Fitting an antibody to a charged patch on a DUF3363 protein

Arginine is an awkward thing to bind: its tip is charged, but its stem is greasy and its flat face can stack against rings. This site, on a DUF3363 domain-containing protein from Acetobacter tropicalis, presented several arginines on a helix beside a strand bearing glutamates. An antibody Fv had to accommodate both.

All structures and outcomes here were computed, so the verdicts reflect predictions and not measured affinities.

The target: MVAVGPEVAGPRPADREIVSVASRDGVYRADAHLAHARSMPRIPGGDANTYVASHVRRLEALRRAGVVERIEDGRWQIPGDYLERAAA

The starting Fv, numbered sequentially along each chain: VH: QVQLQESGPGLVKPSETLSLTCTVSGGSVSSYKWSWIRQPPGKGLEWIGYISGSGITYYNPSLKSRVTISVDTAKNQFSLNLNSVTAADTAVYYCARTARVRSSRGFVIIVIDVWGQGTPVTVSS VL: DIVMTQSPLSLPVTPGEPASMSCRSSQSLVDDDGNNFLDWYLQKPGQSPQLLIYLASDRFSGVSDRFSGSGSGTNFTLKISRVEAEDVGVYYCMQRFEEPLTFGPGTKVDIK

The predicted pose of the binder on its target:
Amino acid sequence: MVAVGPEVAGPRPADREIVSVASRDGVYRADAHLAHARSMPRIPGGDANTYVASHVRRLEALRRAGVVERIEDGRWQIPGDYLERAAA
Amino acid sequence: QVQLQESGPGLVKPSETLSLTCTVSGGSVSSYKWSWIRQPPGKGLEWIGYISGSGITYYNPSLKSRVTISVDTAKNQFSLNLNSVTAADTAVYYCARTARVRSSRGFVIIVIDVWGQGTPVTVSS
Amino acid sequence: DIVMTQSPLSLPVTPGEPASMSCRSSQSLVDDDGNNFLDWYLQKPGQSPQLLIYLASDRFSGVSDRFSGSGSGTNFTLKISRVEAEDVGVYYCMQRFEEPLTFGPGTKVDIK
Repeated sequence: MVAVGPEVAGPRPADREIVSVASRDGVYRADAHLAHARSMPRIPGGDANTYVASHVRRLEALRRAGVVERIEDGRWQIPGDYLERAAA
Repeated sequence: QVQLQESGPGLVKPSETLSLTCTVSGGSVSSYKWSWIRQPPGKGLEWIGYISGSGITYYNPSLKSRVTISVDTAKNQFSLNLNSVTAADTAVYYCARTARVRSSRGFVIIVIDVWGQGTPVTVSS
Repeated sequence: DIVMTQSPLSLPVTPGEPASMSCRSSQSLVDDDGNNFLDWYLQKPGQSPQLLIYLASDRFSGVSDRFSGSGSGTNFTLKISRVEAEDVGVYYCMQRFEEPLTFGPGTKVDIK
């Protein structure tokens, strides 16, 4: 099916992971995600740093589209409605 | 359409706090991201930071320890405080809007599209 | 921080003739979708900056088709097909690939 057209591609598999490791207030922290990835029994691609970096690239694409807000280095605020859509 | 106007004192003494306000008309301060940008005399442009409609801020690391940007939704304004100023902070200060646009390829992205007219600030003893 | 450079810093022009200027970034400004996060601004004498081109090549609303932008990655060019007196001012490139947003030093365009 066609993605969310020109606004930004709709939910991606990376978005579910981002949502799952974000705090209850919707804050994604790259350092927390790295710690989580290192605790996983199996990491896609085998490297926690590369895995987390791919999710940061997704967050940066969302920021450049105005969907998420960068709080400071390594932290992004994700809007609640996006969290709900991505979790489904 | 949306118009921006900077206001504040034109002269500030060293070590004091520079306080500027940007008044927004023709739109809601809550609907966009807002930046402060400055230009020292005869020099180029330096981005200071921004604040989102929801109040999330991000500051240029070179200024982060001295900068606060805030929003007042009741007055439809956003503001800049820059602490502990020196002569190096002498500049024209601009407020600016970031808004969404559609690219020729159909992507929606954000750009800085509207600027205030600028307000000169001199730091001098 | 991404360092932006521009050349030439001073560009004397003759009305009716083409003009060209360059912008270079210290790292790539292109994302995974092929978008280049490089914008061009014109600051006319005594005025605030105005947006001309975004995403390297897209003209902003109301900007003359005499202006065109090109380039990708780290190398970008702004061209004016036929210079007019109203084109005098300083042209800045700016990257918004990552914070802090950074500007080039400007190319000052003046009539010869």

The light chain met the helix at target R57, R63 and R64, while heavy-chain CDR-H2 lay along the strand from target E69 to E72. Each mutant was built on the best design so far, the incumbent, and compared with it.

The first change was light-chain F37G, removing a CDR-L1 ring that rested against target R64. It scored far below the starting design. No reliable pose emerged, perhaps because the arginine had lost a supporting surface.

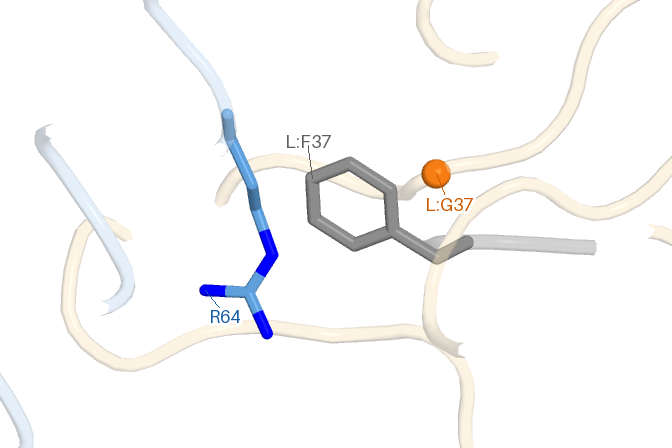
Light-chain F37G beside target R64, with the old side chain gray, the new one orange and target residues blue. Each close-up shows one of several predicted models, with close polar atoms joined by dashes; a bond that most other predictions lack is treated as absent in the text.

Heavy-chain I110W enlarged a CDR-H3 residue that touched target G66 and made a backbone-to-backbone hydrogen bond with target R64. The mutant underperformed badly in silico. Its placement was uncertain; tryptophan may be too bulky where the backbones approach so closely.

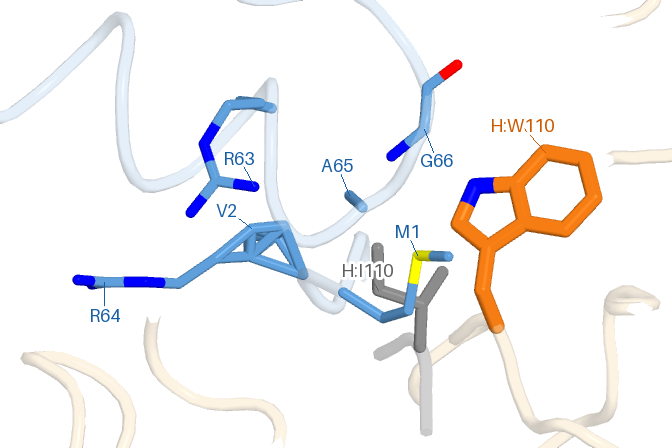
Heavy-chain I110W with target R63, R64, A65 and G66.

Heavy-chain G106H came paired with light-chain F97Q. The glycine grazed target P6 and E7, while the phenylalanine, in CDR-L3, lay against target R64 and hydrogen-bonded through its backbone to target R63 and R64. The pair was a much poorer predicted binder. The model found no convincing pose, and either change could have been responsible.

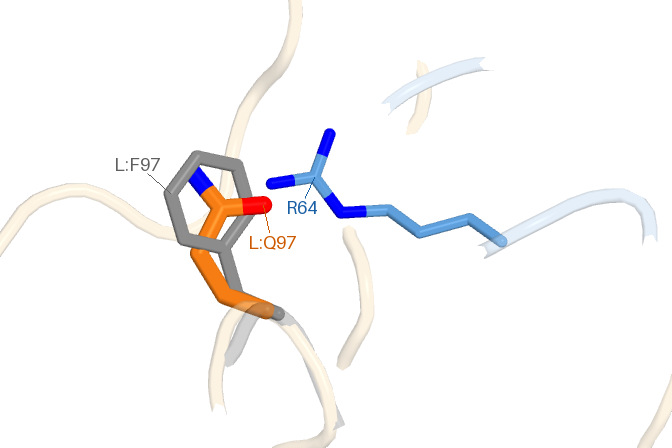
Light-chain F97Q near target R64, with the mutant laid onto the earlier design's pose.

Light-chain F97M exchanged that same ring on target R64 for a flexible, nonpolar chain. It scored above the starting design and became the incumbent. Methionine kept the packing and both backbone hydrogen bonds, although light-chain E99 lost its salt bridge to target R70. It may mold to the arginine's stem more easily than a ring.

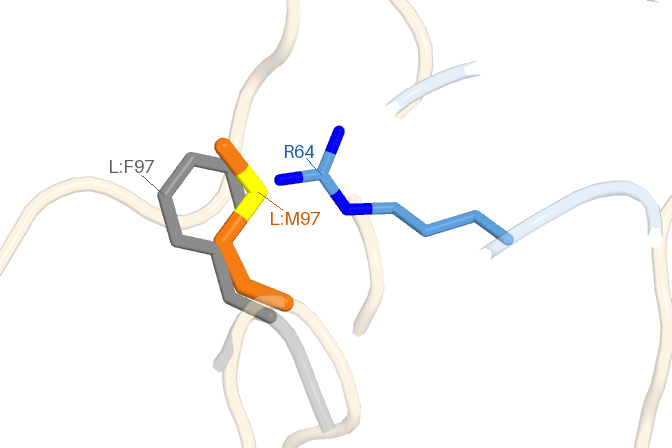
Light-chain F97M against target R64.

Heavy-chain I109A trimmed a CDR-H3 side chain that only brushed target R64 and A65. This was predicted to destabilize the complex severely. No dependable pose remained. Such light contact hardly explains the loss, but the isoleucine may brace its own loop.

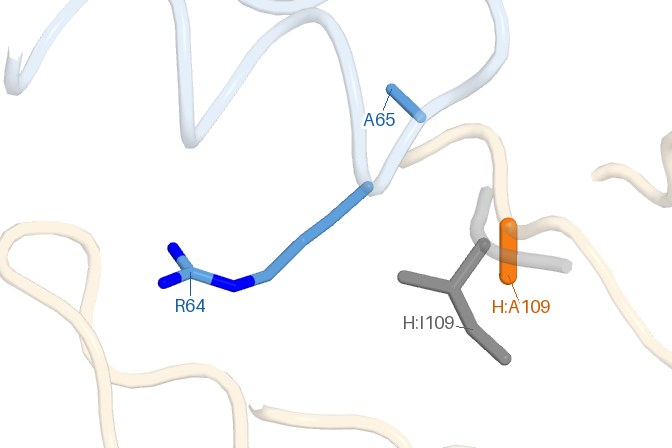
Heavy-chain I109A near target R64 and A65.

In CDR-H2, heavy-chain S52N lengthened a serine nestled against target E69. It underperformed the incumbent in silico. Asparagine hydrogen-bonded to target E69 and the backbone of target R70, and light-chain D33 paired with target R12. However, heavy-chain Y58 lost target E72 and D73, and heavy-chain R100 lost a hydrogen bond to the target A65 backbone, suggesting that the binder had shifted.

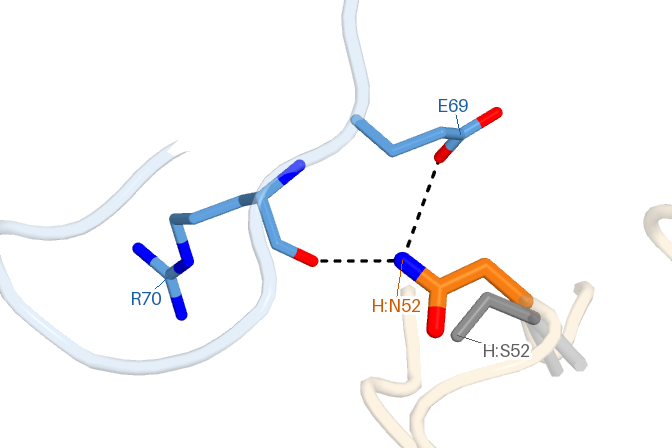
Heavy-chain S52N with target E69 and R70, the old binder laid onto the new pose.

Nearby, heavy-chain S54R replaced a serine with no consistent target contact. It scored level with the incumbent and was not kept. The arginine reached target P79 and formed a salt bridge with target E69, but heavy-chain K33 lost its own bridge to that glutamate. One ion pair had apparently replaced another.

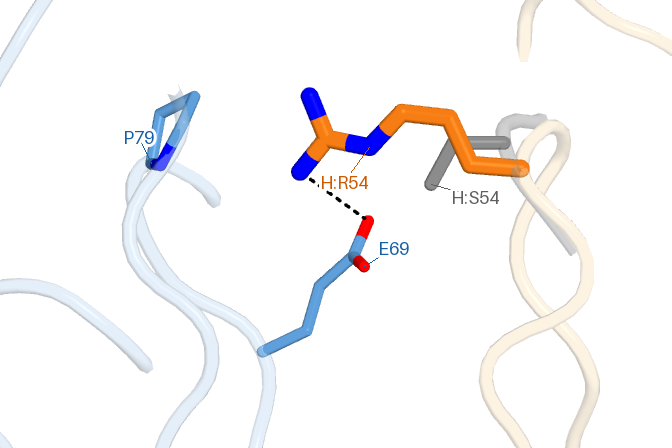
Heavy-chain S54R with target E69 and P79.

Heavy-chain S54R was then combined with heavy-chain Y50W, at a tyrosine that skimmed target E69 and R70. This mutant was a better predicted binder, and both changes were carried forward. Tryptophan lightly touched target R63, arginine grazed target V67, E69 and P79, and light-chain E99 lost its bridge to target R63. Since S54R alone had been neutral, the gain probably required the tryptophan, alone or in combination, though the contacts did not show why.

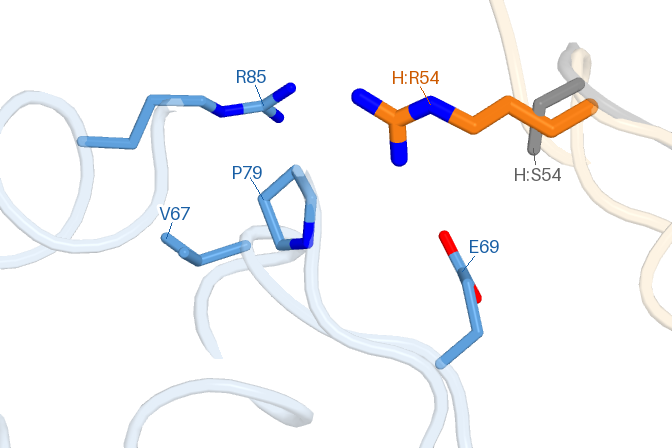
Heavy-chain S54R in the double mutant, with target V67, E69, P79 and R85.

Light-chain R96S shortened a CDR-L3 arginine at the fringe of target R64. It outperformed the incumbent in silico and took its place. Serine made only glancing contact with target R63 and R64, and heavy-chain I110 came away from target G66. Removing a positive charge near those arginines plausibly eased repulsion.

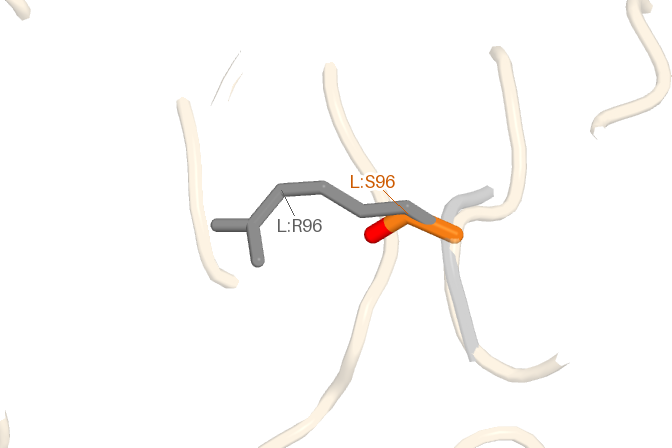
Light-chain R96S, with no target residue close enough to be drawn.

Next door, light-chain M97D put an acid in place of the methionine lying along target R64. The mutant scored far below the incumbent. Aspartate formed a salt bridge with that arginine but gave up the packing and the backbone hydrogen bond to it. A salt bridge between heavy-chain R54 and target E69, present in the incumbent, also vanished. Charge pairing seemingly could not repay the lost fit and the cost of stripping water from an acid.

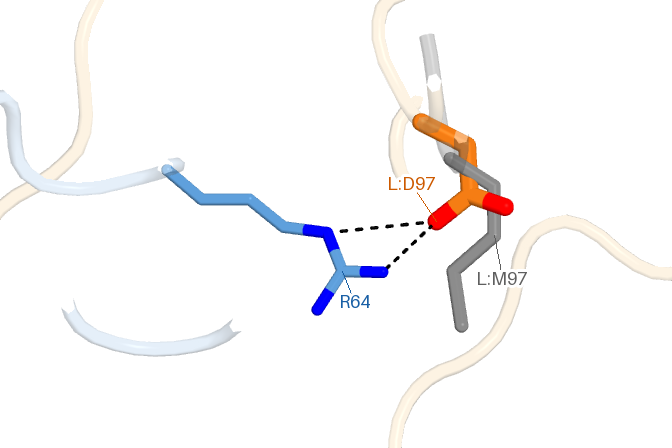
Light-chain M97D beside target R64.

Light-chain F37G returned on this newer background, where the ring still leaned on target R64. It was again a much poorer predicted binder. Glycine made no lasting contact, and heavy-chain K64 lost a salt bridge to target E72. Light-chain D31 paired with target R64, but that was apparently no substitute for the ring.

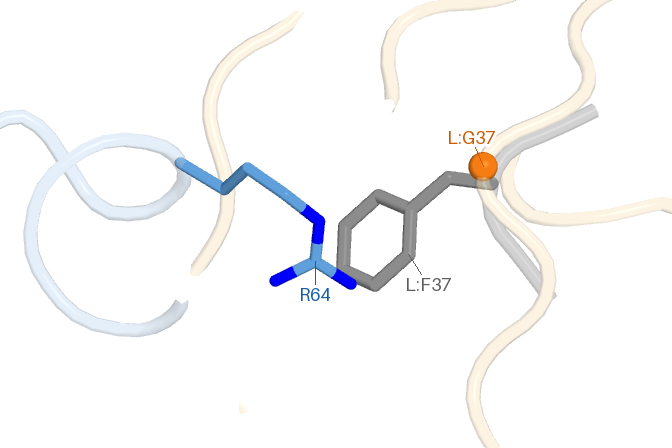
Light-chain F37G on the newer background, with target R64.

Heavy-chain S52T and R100F together altered the serine against target E69 and a CDR-H3 arginine just reaching target A65 and G66. They were predicted to destabilize the complex greatly. Threonine still met target E69, phenylalanine settled on target V2 and G66, and heavy-chain F107 gained target E7. Meanwhile, heavy-chain R54 and K64 lost their bridges to target E69 and E72. Those losses may have outweighed the new packing, but neither change could be blamed individually.

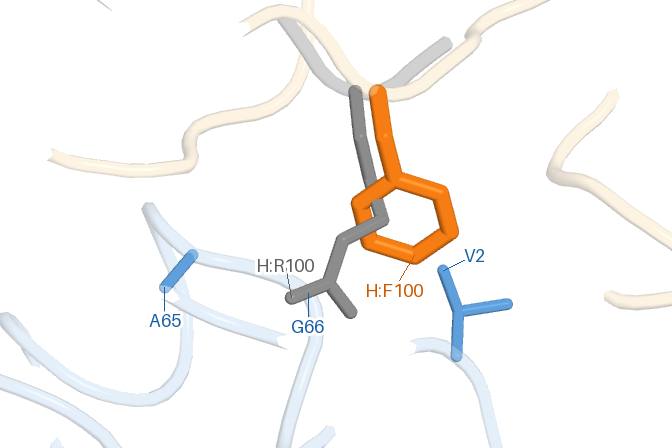
Heavy-chain R100F with target V2, A65 and G66.

Heavy-chain T57S removed a methyl group from a residue in faint contact with target R70 and I71. Predicted binding was essentially unchanged, and the incumbent stayed. Serine touched the same residues just as lightly, so the methyl probably contributed little.

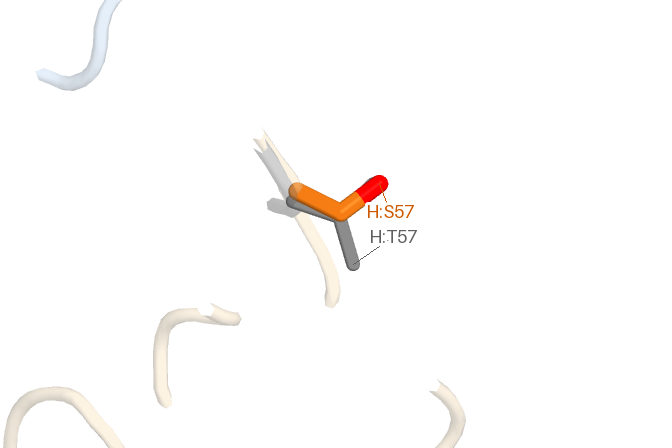
Heavy-chain T57S, with no target residue near enough to be shown.

Heavy-chain I56T introduced a hydroxyl where isoleucine sat against target E69 and Q77. It scored about even with the incumbent and was set aside. Threonine kept its packing on target E69 and added a hydrogen bond there, perhaps offsetting the lost contact with target Q77.

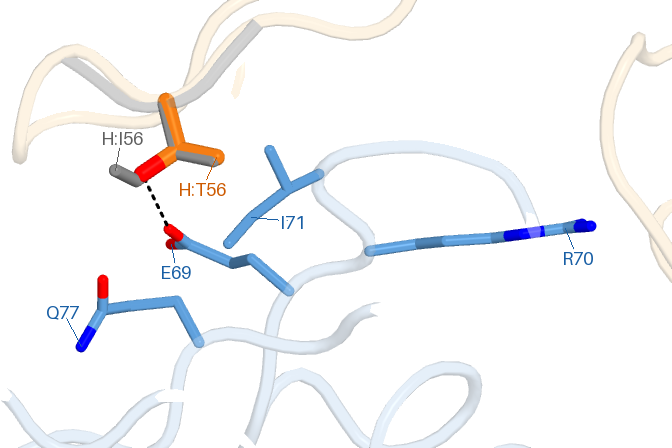
Heavy-chain I56T with target E69, R70, I71 and Q77.

Light-chain F37Y added a hydroxyl to the ring covering target R64. The two designs performed alike in silico, so phenylalanine stayed. Tyrosine still covered the arginine, presumably preserving what mattered, although heavy-chain I56 lost target Q77 and heavy-chain Y58 lost target I71.

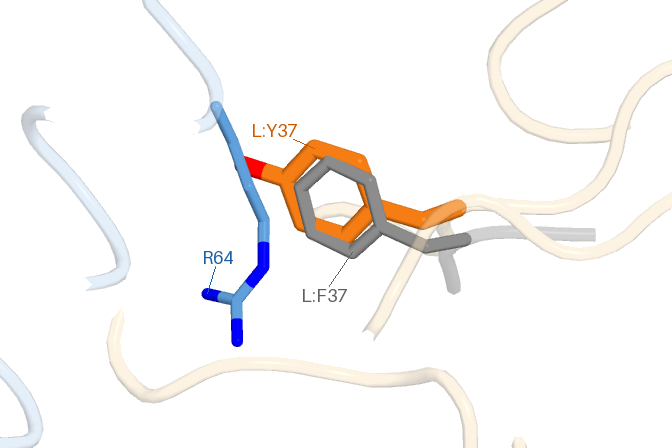
Light-chain F37Y against target R64.

Light-chain F37L swapped that ring on target R64 for a branched aliphatic group. It underperformed the incumbent by a wide margin in silico. Leucine still touched the arginine and light-chain E99 regained a bridge to target R70, while heavy-chain K64 lost target E72. Alongside the glycine and tyrosine results, this suggested a need for an aromatic face, possibly for cation–π attraction.

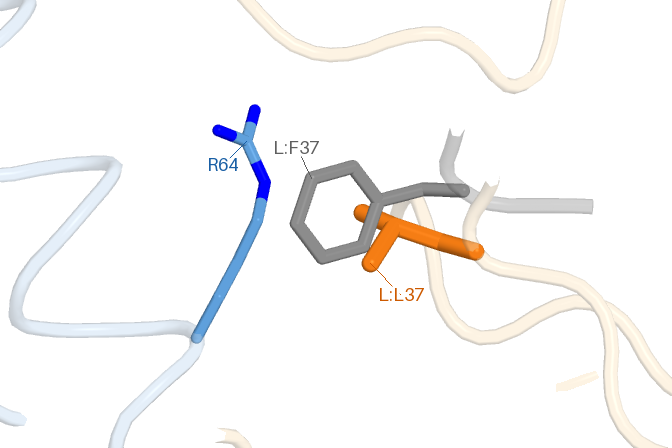
Light-chain F37L against target R64.

The best design overall carried heavy-chain Y50W and S54R with light-chain R96S and F97M. It scored far above the start, with a moderately confident predicted interface.

Its sequence: VH: QVQLQESGPGLVKPSETLSLTCTVSGGSVSSYKWSWIRQPPGKGLEWIGWISGRGITYYNPSLKSRVTISVDTAKNQFSLNLNSVTAADTAVYYCARTARVRSSRGFVIIVIDVWGQGTPVTVSS VL: DIVMTQSPLSLPVTPGEPASMSCRSSQSLVDDDGNNFLDWYLQKPGQSPQLLIYLASDRFSGVSDRFSGSGSGTNFTLKISRVEAEDVGVYYCMQSMEEPLTFGPGTKVDIK

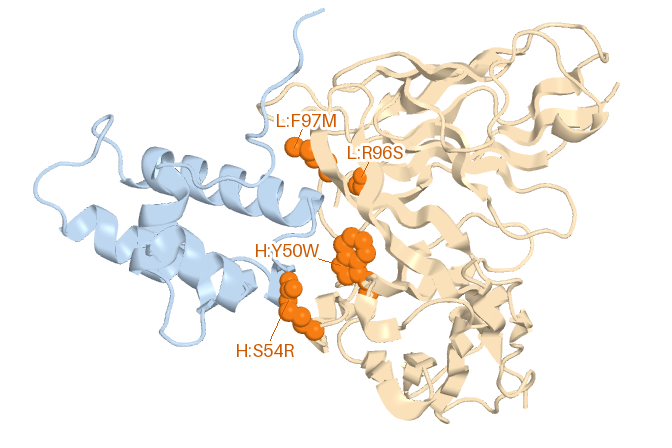
The whole final complex, with the target pale blue, the binder pale orange and side chains that differ from the start as orange spheres.

The predictions favor enclosing target R64 with an aromatic ring at light-chain 37, methionine at light-chain 97, and backbone hydrogen bonds from light-chain 97 and heavy-chain I110. They prefer a small neutral residue to arginine at light-chain 96, and isoleucines left intact at heavy-chain 109 and 110.

Around that core, the modelled charges are complementary: light-chain D32 and E99 meet target R57 and R63, while heavy-chain R54 and K64 meet target E69 and E72. Along the target strand, the models favor serine at heavy-chain 52, tryptophan at heavy-chain 50 alongside R54, and retained contact from heavy-chain Y58; heavy-chain 56 and 57 tolerate modest changes. They argue against losing the ring over target R64, crowding heavy-chain 110, or trading the packing at light-chain 97 for a salt bridge.